# Designing a minibinder against an HTH iclR-type domain-containing protein

The target is an HTH iclR-type domain-containing protein from Oceanibaculum pacificum.

Target sequence: MVFHRAMSNALIPTLRAILTDLATERRTIPYLELALAAGMTPPHTIHRLTEALEQMIREDHAANRPLLAALATRKAGDMPGRGFFLLLAELGRYDGSPDGADAARHHAALLHEAFDHWGKP

Starting binder: SESSSSSESEEERRERREERRYSGPYYLRAAKRLVRLAKQTSSLRRKKRLIKALKEAIKLFNEGGEDNPPEDVEEMREVKEELRELERELRAAQ

Every structure here, and every verdict on whether binding rises, falls or holds, is computed rather than measured.

## 1. Y22L + E56Y

This mutant comes out far ahead of the start in the prediction and becomes the running best. The binder's E56 touched only target P98, whereas tyrosine lies along the target's G96, S97 and P98, a loop well suited to a flat ring. At binder position 22, leucine gives up tyrosine's hydrogen bond to target H44 and settles against H47. Either replacement could be contributing.

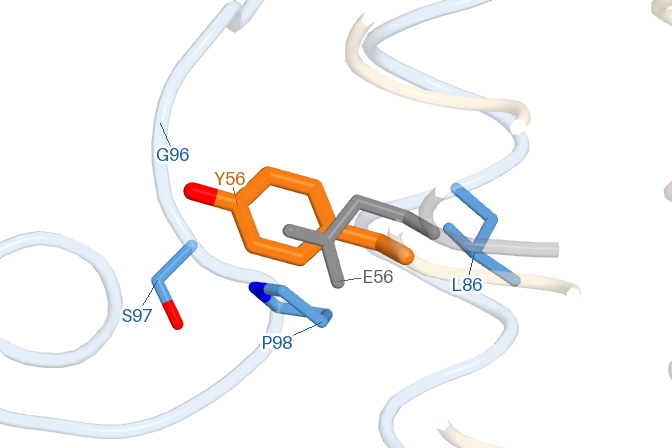
E56Y near target L86, G96, S97 and P98, with the old side chain gray, the new one orange and target residues blue. These views use one predicted model apiece and draw its polar contacts as dashes; some don't hold up in repeat predictions, and the text doesn't count them.

## 2. E19K + R33E

Predicted affinity decreases sharply, and no reliable pose emerges. Binder E19 only grazed target I46, while R33 rested on target E90, close to R58. A glutamate there might be repelled by E90, though E19K could share the blame.

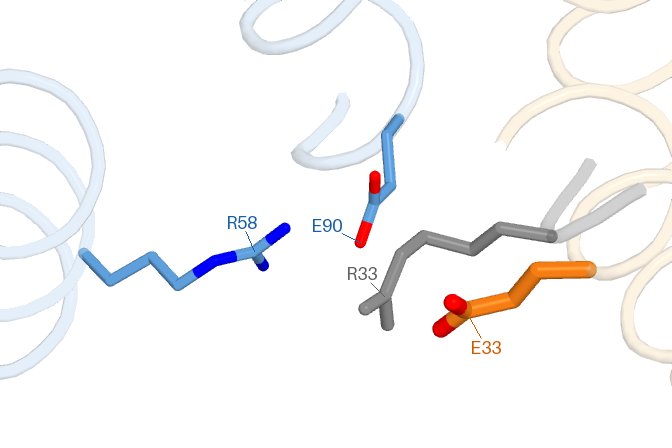
R33E, laid onto the earlier pose, with target R58 and E90.

## 3. E12A + Y26K

The calculation disfavors this pair. Binder position 12 just brushes target L32 either way. Y26 lay against target E54 and G83 and hydrogen-bonded to both. Lysine forms a salt bridge with E54 but loses G83, and the pose shifts, suggesting that charge is a poor substitute for the ring.

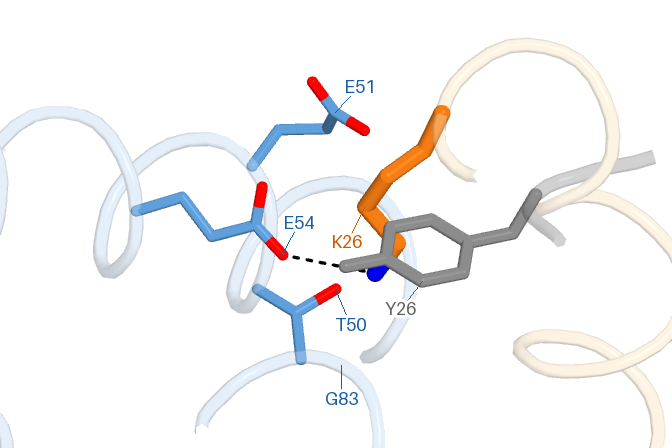
Y26K with target T50, E51, E54 and G83.

## 4. E15L

Predicted affinity holds steady, and E15 stays. This binder glutamate touched target I46 and hydrogen-bonded to its backbone, while leucine leans on target L32. The hydrophobic contact may offset the lost bond.

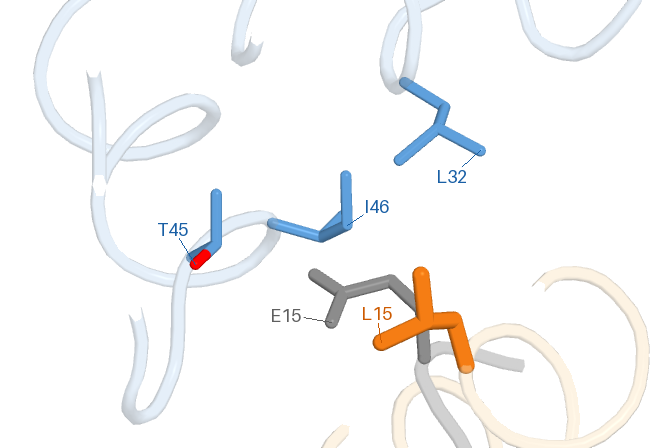
E15L with target L32, T45 and I46.

## 5. R14E + R49K

The mutant scores level with the running best and is not kept. Binder position 14 has no lasting target contact with either charge. R49 lay against target G92 and D95; lysine loses G92 but forms a salt bridge with D95, apparently an even trade.

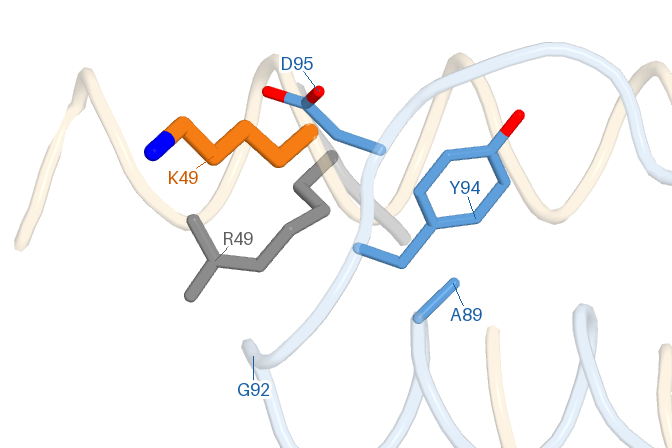
R49K with target A89, G92, Y94 and D95.

## 6. L34F + A53E

The modelled interface deteriorates badly, leaving no trustworthy pose. Binder L34 sat against target E90, and A53 lightly touched target L86 and A89. Both replacements add bulk, and glutamate may also push a charge against nonpolar side chains.

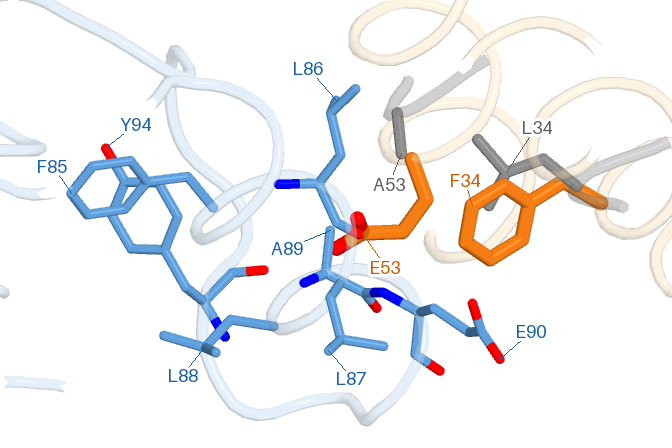
L34F and A53E, laid onto the earlier pose, with target residues including L86, A89 and E90.

## 7. E15D + R33K

This pair falls far behind in the prediction. The shorter aspartate at binder position 15 loses target I46 and only skims L32. K33 remains near target R58 and gains a salt bridge with E90. Binder R49 also slips off target G92, while pairing with D95. The contacts do not readily explain so large a drop.

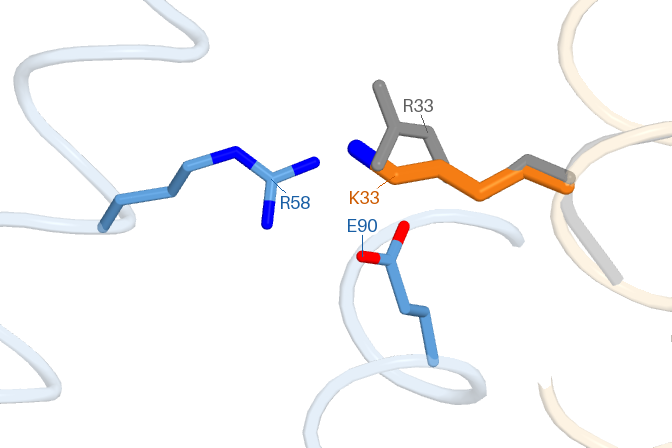
R33K with target R58 and E90.

## 8. Y56E

Restoring the original glutamate greatly decreases predicted affinity. Binder position 56 keeps target P98 but loses G96 and S97, and binder E15 loses its hydrogen bond to the target's I46 backbone. As a lone replacement, this shows that Y56 matters, probably by covering the loop.

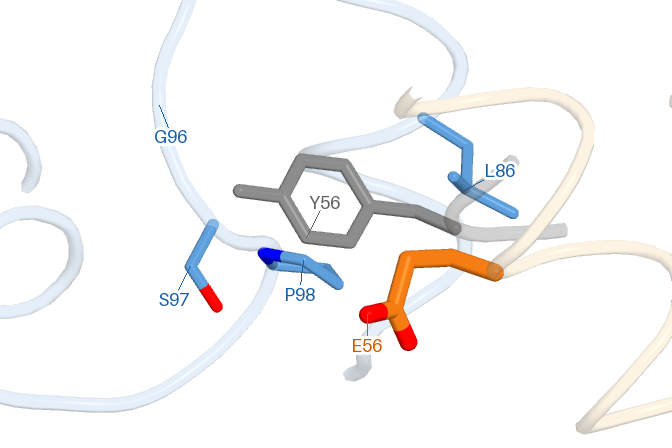
Y56E with target L86, G96, S97 and P98.

## 9. Y26F + L50K

The calculation strongly disfavors this mutant and finds no dependable pose. Phenylalanine lacks the hydroxyl available to binder Y26 for bonding with target E54 and the G83 backbone. Binder L50 scarcely reached target A89 and E90, so a lysine there might instead disturb the binder's own packing. The two effects cannot be separated.

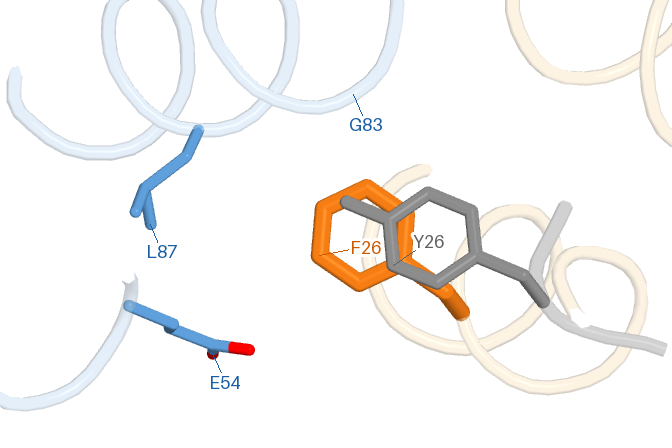
Y26F with target E54, G83 and L87.

## 10. E15D + Y56M

The pair scores far below the running best. Binder D15 again leaves target I46 for L32. M56 touches target L86 and P98 but, like glutamate, misses G96 and S97. That fits a preference for a ring, although E15D, present in mutant 7 too, may be costly itself.

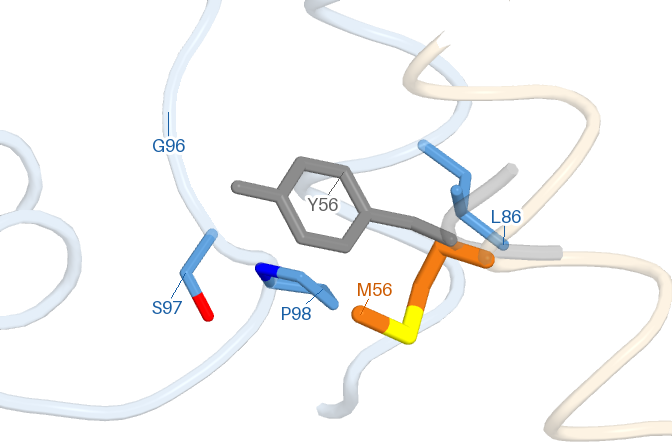
Y56M with target L86, G96, S97 and P98.

## 11. E18D + A30H

The modelled interface improves, making this the running best. Binder A30 had no stable contact, whereas histidine reaches far enough to hydrogen-bond with target E54 and touch L86. D18 gives up the glutamate's hydrogen bond to target H44. Elsewhere, binder E12 gains a salt bridge with target K75, and binder Y26 loses its bond to the target's G83 backbone. H30 looks the likelier source of the gain, but is not tested alone.

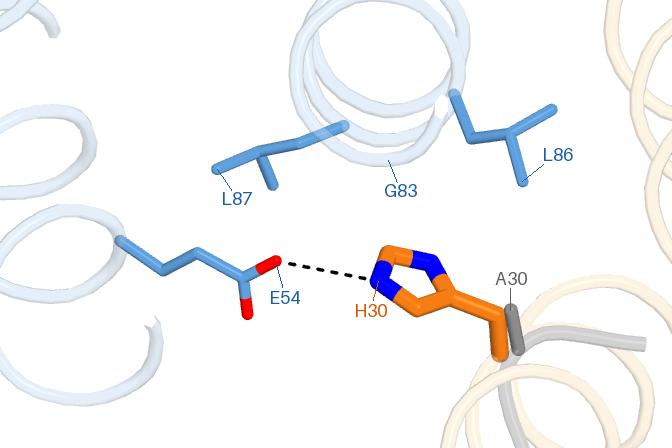
A30H with target E54, G83, L86 and L87.

## 12. K52E + A53S

Predicted affinity drops steeply, and the binder cannot be placed with confidence. Its K52 formed a salt bridge with target D95, which glutamate would probably repel. Serine also adds polarity where binder A53 brushed target L86 and A89.

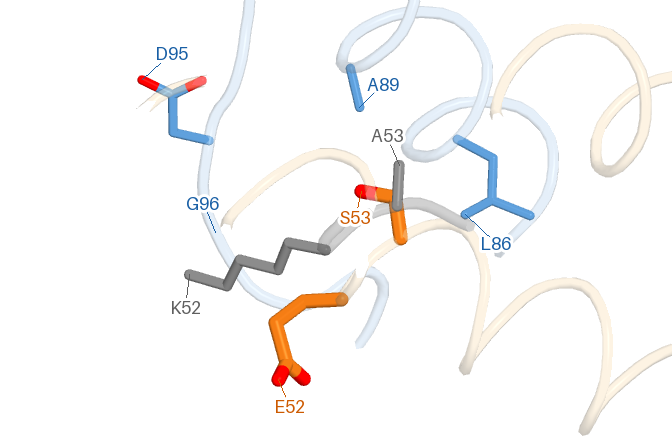
K52E and A53S with target L86, A89, D95 and G96.

## 13. L22Y + H30A

This double reversion comes out behind in the prediction. Binder L22 lay against target H44 and H47, while H30 engaged target E54 and L86. Neither replacement keeps a steady contact, and a new salt bridge from binder E19 to target R82 apparently cannot compensate.

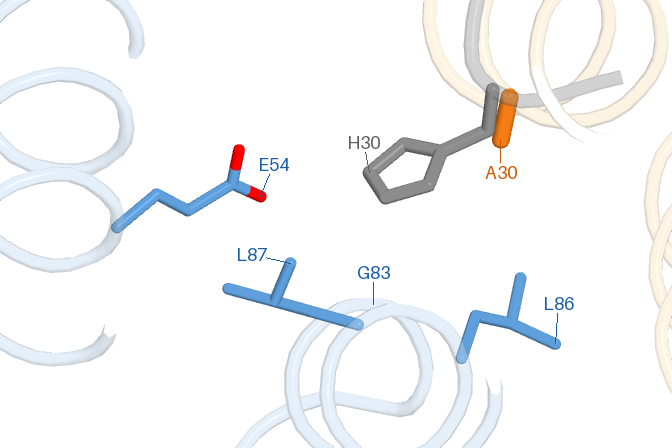
H30A with target E54, G83, L86 and L87.

## 14. R29Y

The calculation favors this replacement, and it joins the running best. Binder R29 only grazed target H47 and E51, and tyrosine makes no lasting contact, while binder H30 loses its touch on target L86. The contacts do not explain the gain.

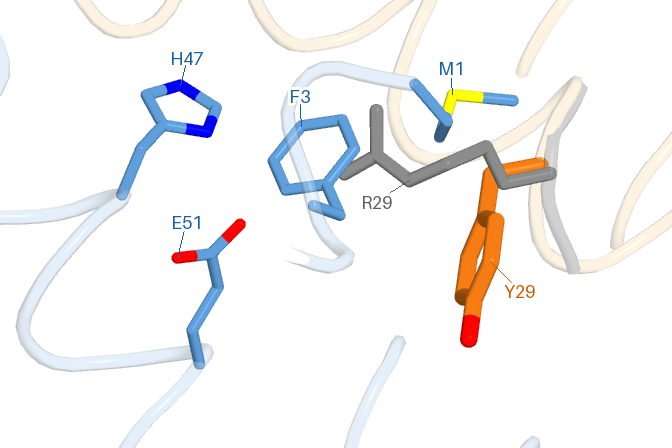
R29Y with target M1, F3, H47 and E51.

## 15. L22F + R49K

Predicted affinity decreases. At binder position 22, phenylalanine keeps target H47 but loses H44. Binder R49 by now touches target A89, G92 and D95 and hydrogen-bonds to the A89 backbone. Lysine retains only D95, forming a salt bridge as binder K52 loses its own. R49K seemed harmless in mutant 5, so either L22F is responsible or arginine now has more to lose.

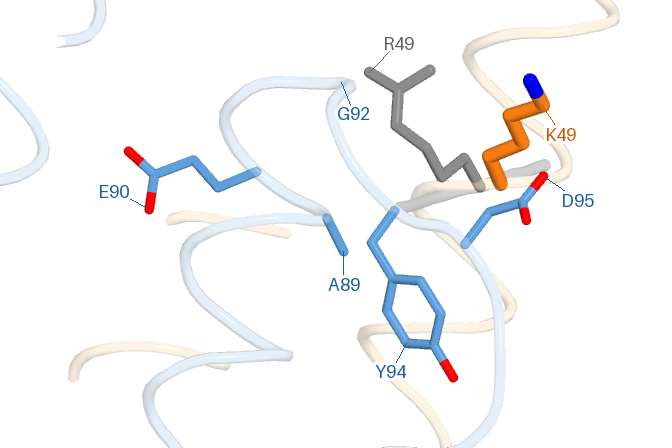
R49K with target A89, E90, G92, Y94 and D95.

## 16. S5D + L34F

This mutant scores far below the running best. Binder position 5 has no steady contact before or after. F34 meets target L86 in place of E90, while binder L22 loses target H44 and binder Y26 loses packing against target T50 and E54. The larger ring may be unsettling the helix that carries all three.

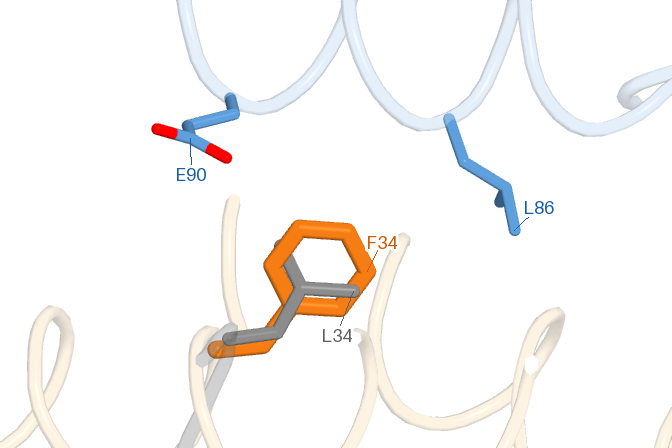
L34F with target L86 and E90.

## 17. R14E

The prediction is essentially unchanged, and R14 stays. Neither side chain at this binder position holds on to the target, which probably explains why the charge reversal is tolerated, as in mutant 5.

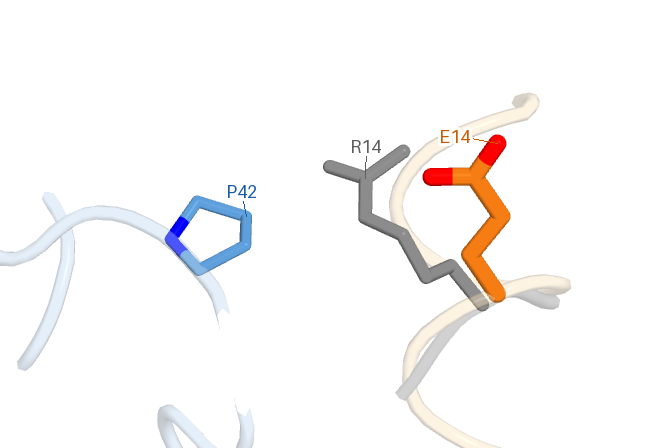
R14E with target P42.

## 18. L34F

On its own, this replacement is disfavored by the calculation. The binder's F34 keeps target E90 and adds L86, but binder E12, E15 and R49 lose contacts with target K75, I46 and A89, respectively. Extra bulk here seems to cost contacts elsewhere. The drop is milder than in mutant 16, hinting that S5D added a penalty there.

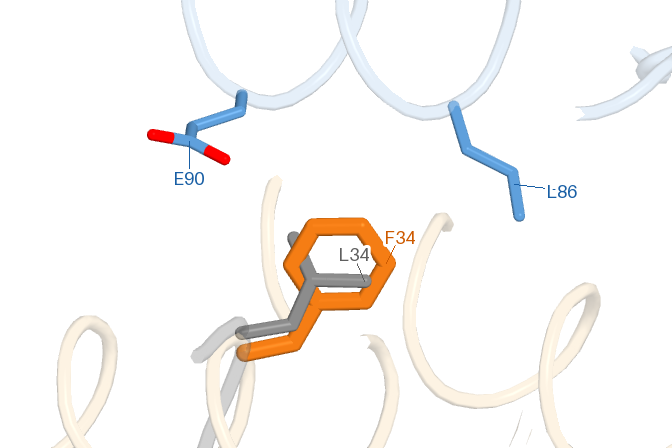
L34F with target L86 and E90.

## What this target wants from a binder

The best design overall is mutant 14, which carries E18D + Y22L + R29Y + A30H + E56Y. It scores far above the start, with a confidently modelled interface.

Final binder: SESSSSSESEEERRERRDERRLSGPYYLYHAKRLVRLAKQTSSLRRKKRLIKALKYAIKLFNEGGEDNPPEDVEEMREVKEELRELERELRAAQ

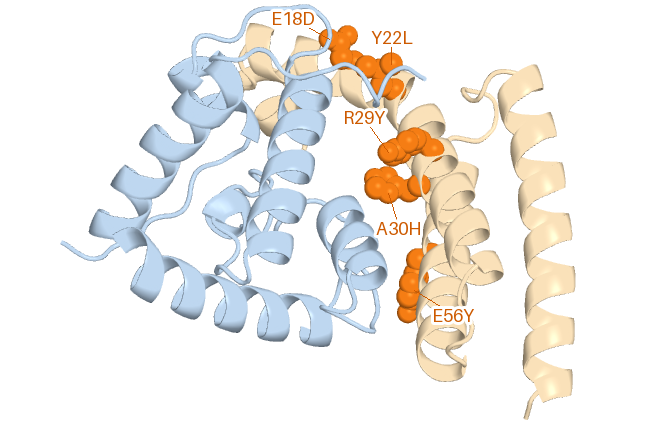
The final complex, with the target pale blue, the binder pale orange and side chains that differ from the start as orange spheres.

On the binder's second helix, the predictions favor leucine at 22 against target H44 and H47, and the hydrogen-bonding rings of Y26 and H30 at target E54, though these preferences come from paired replacements. Binder R33, L34 and L37 gather around target E90, with leucine preferred to phenylalanine at 34. Binder E15 holds target T45 and I46, although leucine did as well when tried. Y29 is favored without an evident contact.

On the third helix, the best-supported preference is tyrosine at 56, covering target G96 to P98. The favored design also keeps positive side chains at 49 and 52 by target D95, and alanine at 53. Further salt bridges join binder E12 to target K75 and binder E63 to target R82.

The predictions argue against extra bulk at binder position 34 and against losing the ring at 56. More tentatively, they disfavor aspartate at 15, aromatics at 22, replacing Y26, polar side chains at 50 or 53, and negative charges facing target E90 or D95.